The target is the snake venom metalloproteinase kistomin, from Calloselasma rhodostoma.

Target sequence: QQQESPQAKVYLVIVADKSMVDKHNGNIKKIEEQGHQMVNTMNECYRPMGIIIIMAGIECWTTNDFFEVKSSAKETLYSFAKWRVEDLSKRKPHNDAQFLTNKDFDGNTVGLAFVGGICNEKYCAGVVQDHTKVPLLMAITMGHEIGHNLGMEHDEANCKCKACVMAPEVNNNPTKKFSDCSRNYYQKFLKDRKPECLFKKP

Starting minibinder sequence: MSEELFERFYELVRESPERMLDELIEAIREEEDIEEGLKNLMVEDAREEKEKVRRMGSEEERREAGEKFAKDKRDFFELKKGLKEY

Computed backbone of the complex, before any changes:
């Protein structure tokens, strides 16, 4: 019938800033536990897409941030992408990085990422605010930003999925799956951009 | 920022990476769809690159650094079209 596609692999590094470390009173083990839990939950959503999230690392900034973390999500994402290339990329193999912060972004924004940025040397990145104590919602939030990096746009009304991962706004009762719209965006991204880093070890 | 403008940057960098960076800075300042804070970060980034290029010993290294920087900014503007807040 359909030819089986090779499994795409996202080698993820989560970077938690000083505000995350302060939130946990220096107990980085709690952040590491959150990161592993988020990856496990994200994989429940991603596996049916033929995508596996592999934890390549968790980095916590225990002393100082490497750049100024601002309330503007766009400025923070730009700074994170720059720092990632100048520092992280030289010492940890990965093909996606997600910045996790306790900073309250302006407006109602809880995350931001470059759409289709995966496999780009600099822009395979997103930023995520630790905006809720509900573990499922945090996993969905980071999964949403990784979805953007994989070429997925937001769901629209005709996607016939209430509160799927790529819903345009946070939903307190999320569905742990991607819509058919997300699947179509991802397949188009694979065809158009041929993101080969998903099929190689970094 | 238009693809034609980046084609000019790629031509100019062969003659003067520093001049290309000056023109890129001006183009960033004129961009209508970027907020002031982000423009400032991008301008600062380009100024840092100009300083690095000025200190390089060979013209080949200077040209390669400039070309890489221009390519990175072309990629940024292409991907910025898809930025979506959650």
């Amino acid at each position: 019938q359909q030819q089986e596609s090779p499994q795409a692999k996202v080698y993820l590094v989560i970077v938690a800033d000083k505000s995350m470390v302060d939130k946990h009173n220096g107990n980085i083990k709690k952040i590491e536990e959150q990161g592993h839990q988020m990856v496990n939950t994200m994989n429940e959503c991603y596996r049916p897409m033929g995508i596996i999230i592999i934890m390549a690392g968790i980095e916590c900034w225990t002393t100082n941030d490497f750049f100024e973390v601002k309330s503007s999500a766009k400025e923070t994402l730009y700074s994170f992408a720059k720092w990632r290339v100048e520092d992280l990329s030289k010492r940890k193999p990965h093909n996606d990085a997600q910045f996790l912060t306790n900073k309250d972004f302006d407006g109602n924004t809880v995350g931001l990422a470059f759409v289709g940025g995966i496999c780009n040397e600099k822009y395979c990145a997103g930023v995520v605010q630790d905006h809720t104590k509900v573990p499922l919602l945090m996993a969905i939030t980071m999964g949403h930003e990784i979805g953007h990096n994989l070429g997925m746009e937001h769901d629209e009304a005709n996607c016939k999925c209430k509160a799927c991962v790529m819903a345009p706004e946070v939903n307190n009762n999320p569905t742990k799956k991607f819509s058919d719209c997300s699947r179509n965006y991802y397949q188009k991204f694979l065809k158009d951009r041929k993101p080969e880093c998903l099929f190689k070890k970094p | 920022m238009s693809e034609e403008l980046f084609e000019r940057f790629y031509e100019l960098v062969r003659e003067s990476p520093e001049r290309m960076l000056d023109e890129l800075i001006e183009a960033i300042r004129e961009e209508e769809d970027i907020e002031e804070g982000l423009k400032n970060l991008m301008v600062e980034d380009a100024r840092e690159e100009k300083e690095k290029v000025r200190r390089m010993g060979s013209e080949e290294e200077r040209r390669e650094a400039g070309e890489k920087f221009a390519k990175d900014k072309r990629d940024f503007f292409e991907l910025k079209k898809g930025l979506k807040e959650y």

All structures here are computed, so every effect on binding is a prediction rather than a measurement.

Between the starting design, our first baseline, and the Y10F/M42L/D72H variant, the better predicted binder is the baseline. Binder position 10 makes no lasting contact, and L42 rests on target Y78 as methionine did. On binder helix 4, H72 keeps the backbone hydrogen bond to target Y123, adds a hydrogen bond to E121 and packs against K122. Losses elsewhere include binder D45's salt bridge to target K82, but no single mutation can be blamed.

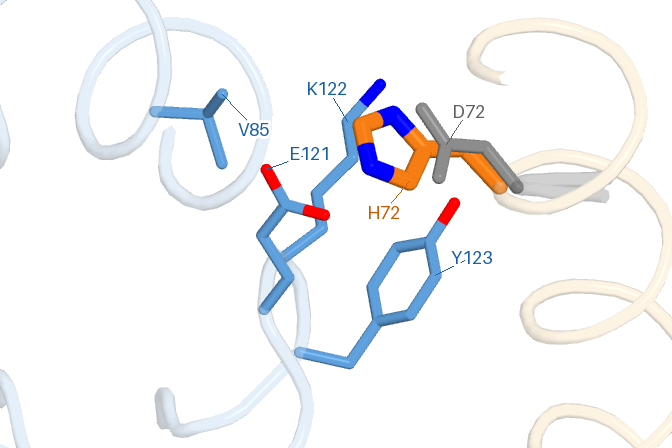
D72H beside target V85, E121, K122 and Y123, with the old side chain gray, the new one orange and target residues blue. Each close-up shows one of several predicted models, with close polar atoms joined by dashes; only those that persist from model to model count as bonds in the text.

The K68R/D72H variant's predicted affinity rises slightly above the baseline's. Binder R68 preserves lysine's salt bridge to target E121, while H72 again engages target E121 and K122. Histidine plausibly suits the acidic neighbor better than aspartate does, though its effect is not isolated. Both mutations carry forward.

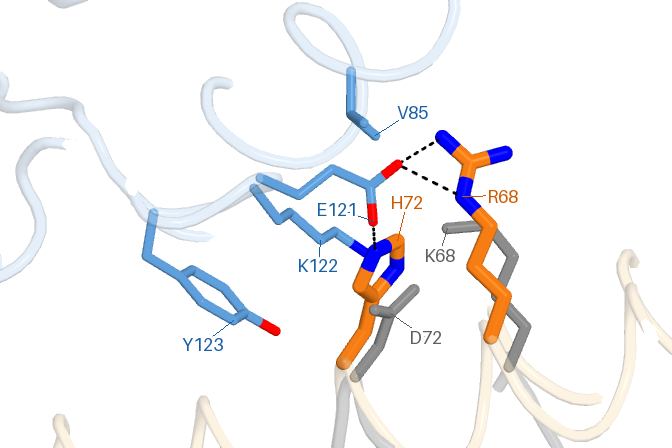
D72H and K68R with target V85, E121, K122 and Y123.

Next is A70L/H72F, which is predicted to bind far more weakly than the baseline. Binder A70 had no stable contact, and phenylalanine cannot reproduce H72's hydrogen bond to target E121. The variant has no reliable placement, however, so the cause remains open.

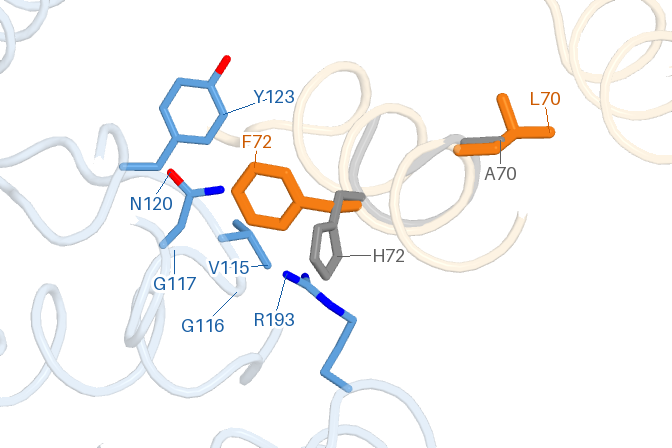
H72F and A70L, with the old binder overlaid on the new pose, near target V115, G116, G117, N120, Y123 and R193.

With L38F/K52R/Y86F, the modeled association deteriorates sharply. In the baseline, binder L38 on helix 3 lies against target E75 and Y78, binder K52 pairs with target E86, and the binder's terminal Y86 nestles among target T141, H144 and P168 through V170. Extra bulk at 38 or the missing hydroxyl at 86 could matter, but the new complex is too uncertain to say.

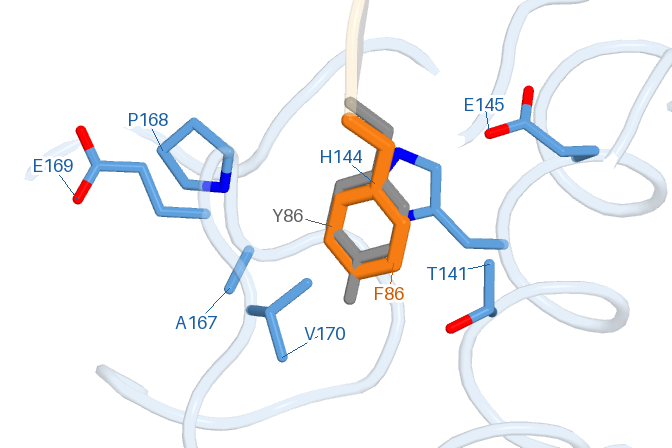
Y86F with target T141, H144, E145 and A167 through V170.

With E35S/M42L/H72D installed, the binder is expected to prove slightly inferior. Binder loop position 35 only grazes the target either way, and L42 stays on target Y78. Binder D72 forms a salt bridge to target K122, but both it and binder R68 lose their links to target E121, which may outweigh that gain.

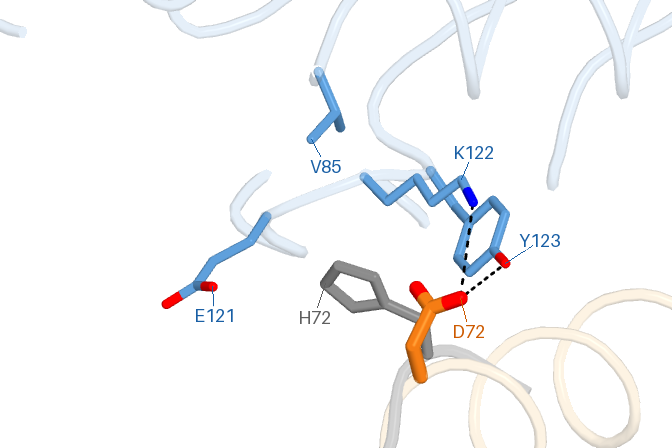
H72D with target V85, E121, K122 and Y123.

Of the baseline and the R14K/M42L/F69H variant, the better predicted binder is narrowly the variant. Binder positions 14 and 69 make no persistent contact before or after, and L42 retains the packing on target Y78. Binder K73 loses both a hydrogen bond to target Y78 and an unfavorable approach to target K122. The contacts do not clearly explain the gain, but this becomes the baseline.

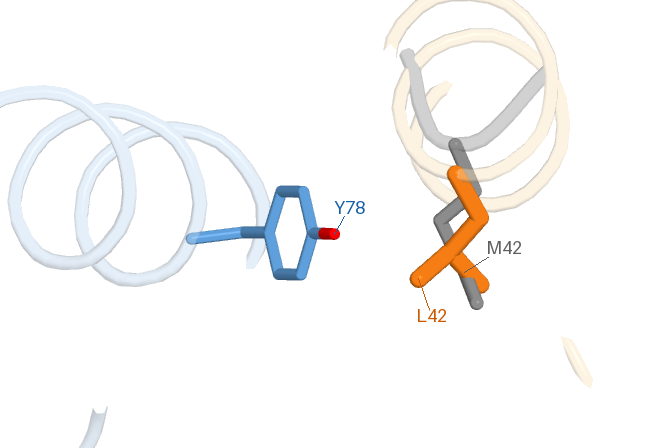
M42L beside target Y78.

The L38N/K73I/Y86N variant's computed affinity sinks far below the baseline's, and no dependable pose emerges. Binder K73 only brushed the target, whereas L38 and Y86 were packed against it. Replacing those two with small, polar asparagines probably removes useful buried surface.

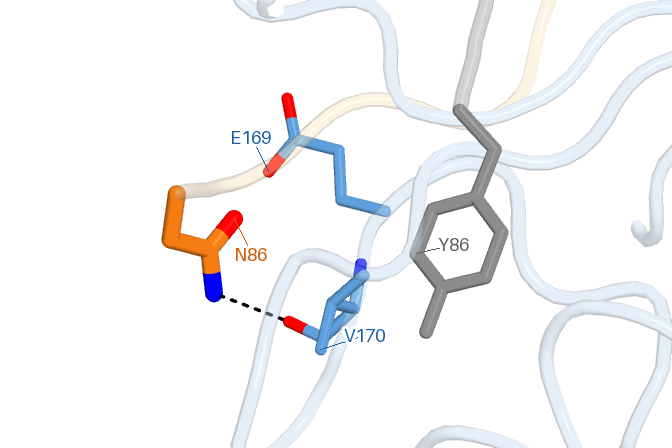
Y86N, with the old binder overlaid on the new pose, near target E169 and V170.

Next comes H69F/D75E/L79Y, predicted to bind more weakly than the baseline. Binder position 69 still has no steady contact, and binder E75 keeps the hydrogen bond to target N120 but loses the packing on Y123. Where binder L79 touched target F114 and Y123, tyrosine also reaches V115 through G117 and hydrogen bonds to R193 and the G116 backbone. These additions apparently fail to offset the losses, which include binder D45's salt bridge to target K122.

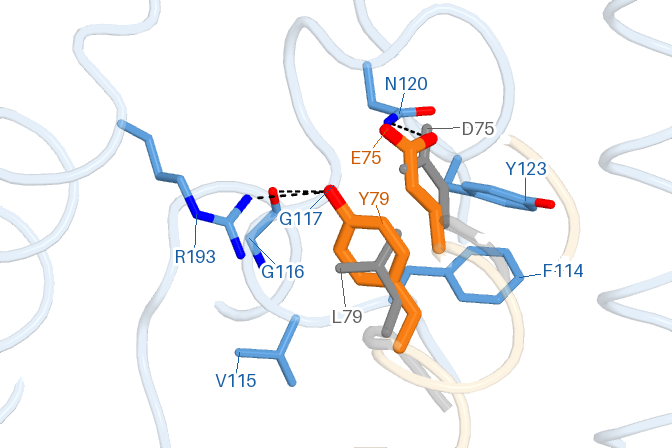
L79Y and D75E with target F114 through G117, N120, Y123 and R193.

With L42Q/L79Y/E85L, the predicted association deteriorates severely, leaving no trustworthy pose. Glutamine puts a polar group where binder L42 met target Y78, tyrosine enlarges binder position 79, and leucine cannot make binder E85's hydrogen bond to target T109. Any of these might contribute.

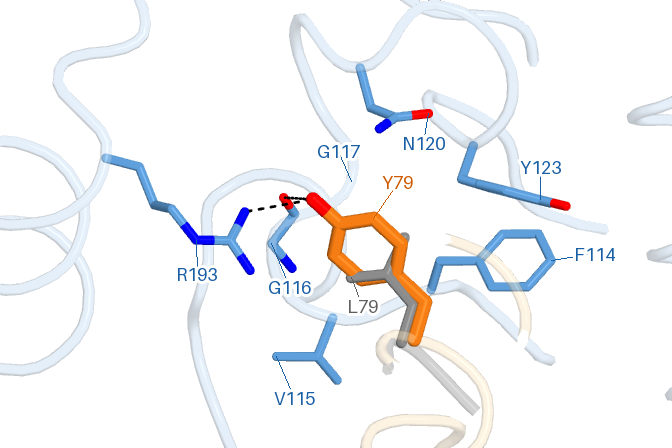
L79Y with target F114 through G117, N120, Y123 and R193.

With L5V/E67R/K80Y installed, the binder is expected to prove superior. Binder positions 5 and 67 have no lasting contact in either form. Binder K80 had none either, but Y80 packs against target K74, and binder E85 gains packing on target L112. An aromatic ring against lysine's aliphatic stem is a plausible explanation, although Y80 is not tested alone. All three mutations join the baseline.

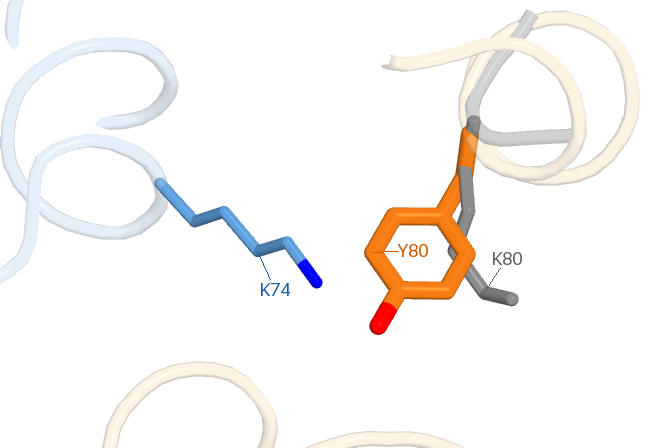
K80Y beside target K74.

Between the baseline and the H72D/L79F variant, the better modeled binder is the baseline. Binder D72 again trades contact with target E121 for a salt bridge to K122. Binder F79 spreads beyond leucine's footprint onto target V115 through G117 and N120. Losing histidine may cost more than this packing returns, or the ring may simply fit less well.

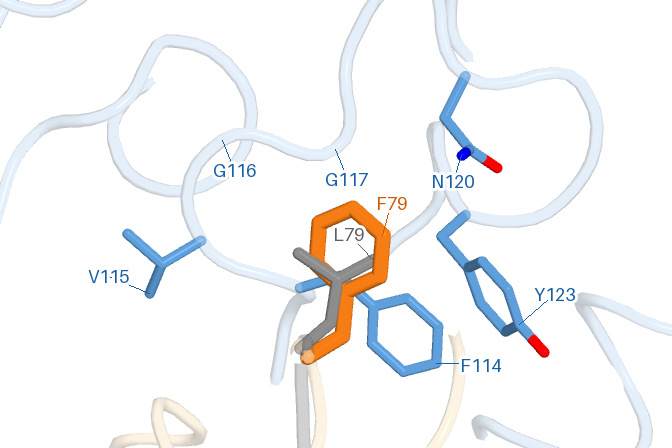
L79F with target F114 through G117, N120 and Y123.

The R68G/Y86W variant's predicted affinity falls below the baseline's. Glycine removes binder R68's salt bridge to target E121 and may loosen helix 4. Binder W86 keeps the backbone hydrogen bonds to target V110 and G111 but stops packing on them, while adding hydrogen bonds to the backbone of A167 and P168. Either mutation could be responsible.

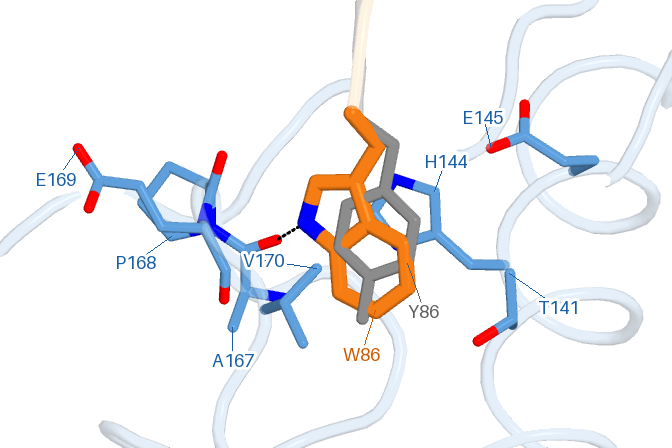
Y86W with target T141, H144, E145 and A167 through V170.

Then there is E35W/D75L/Y86N, computed to bind far more weakly than the baseline. The new side chains cannot supply binder E35's salt bridge to target K74, binder D75's hydrogen bond to target N120, or binder Y86's aromatic packing. Those losses are likely causes, though the variant cannot be placed with confidence.

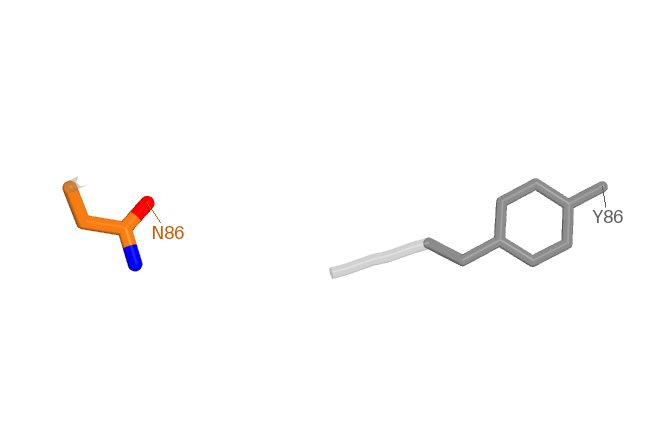
Y86N, with the old binder overlaid on the new pose.

With V5E/E85V, the modeled association seems to hold, and the baseline is kept. Binder position 5 remains without steady contact. Binder V85 still packs on target T109 but gives up glutamate's hydrogen bond there and its contact with target L112, while binder Y80 gains a hydrogen bond to target K74. These changes may be minor or may cancel.

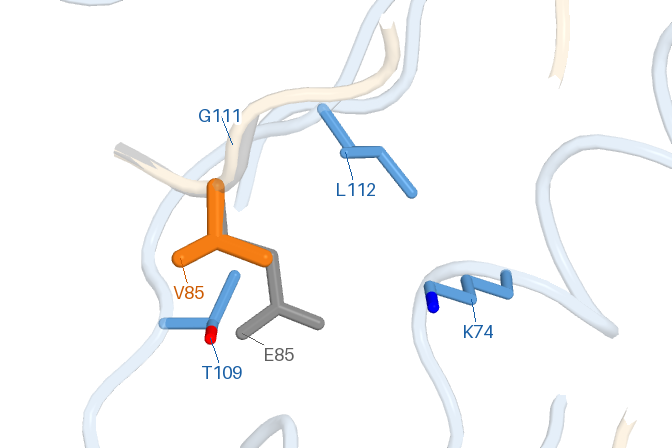
E85V with target K74, T109, G111 and L112.

The best design carries L5V/R14K/M42L/E67R/K68R/F69H/D72H/K80Y and is predicted to bind far better than the start.

Final sequence: MSEEVFERFYELVKESPERMLDELIEAIREEEDIEEGLKNLLVEDAREEKEKVRRMGSEEERREAGRRHAKHKRDFFELYKGLKEY

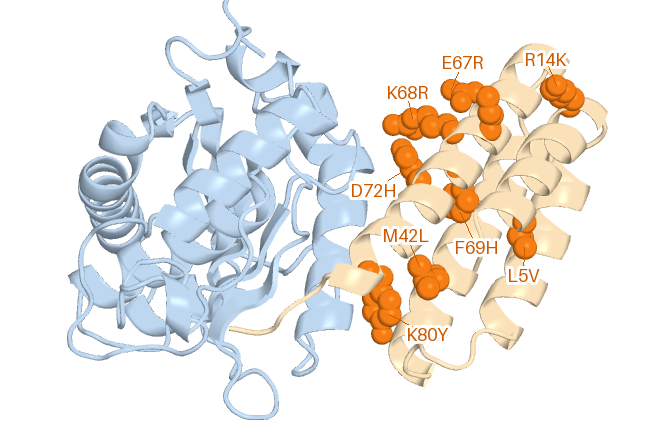
The final complex, with the target pale blue, the binder pale orange and side chains that differ from the start as orange spheres.

The predictions favor a binder that covers target Y78 with L38, L41, L42 and F76, and the target's L112, F114 and Y123 surface with F76, L79 and L83. The binder's terminal Y86 pairs its backbone with target V110 and G111 and packs beside H144. Around this core, the favored design sets binder R68 and H72 against target E121, binder D75 against target N120, and binder E35 and Y80 against target K74. Binder D45, E48 and K52 complement the charges of target K122, K82 and E86, respectively.

Binder position 85 appears to tolerate valine. The predictions disfavor variants that replace the binder's Y86, L38, H72 or D75, remove the positive charge at 68, or put an aromatic ring at 79, even when the ring adds contacts. Each of those changes comes with other mutations, so these preferences remain inferences.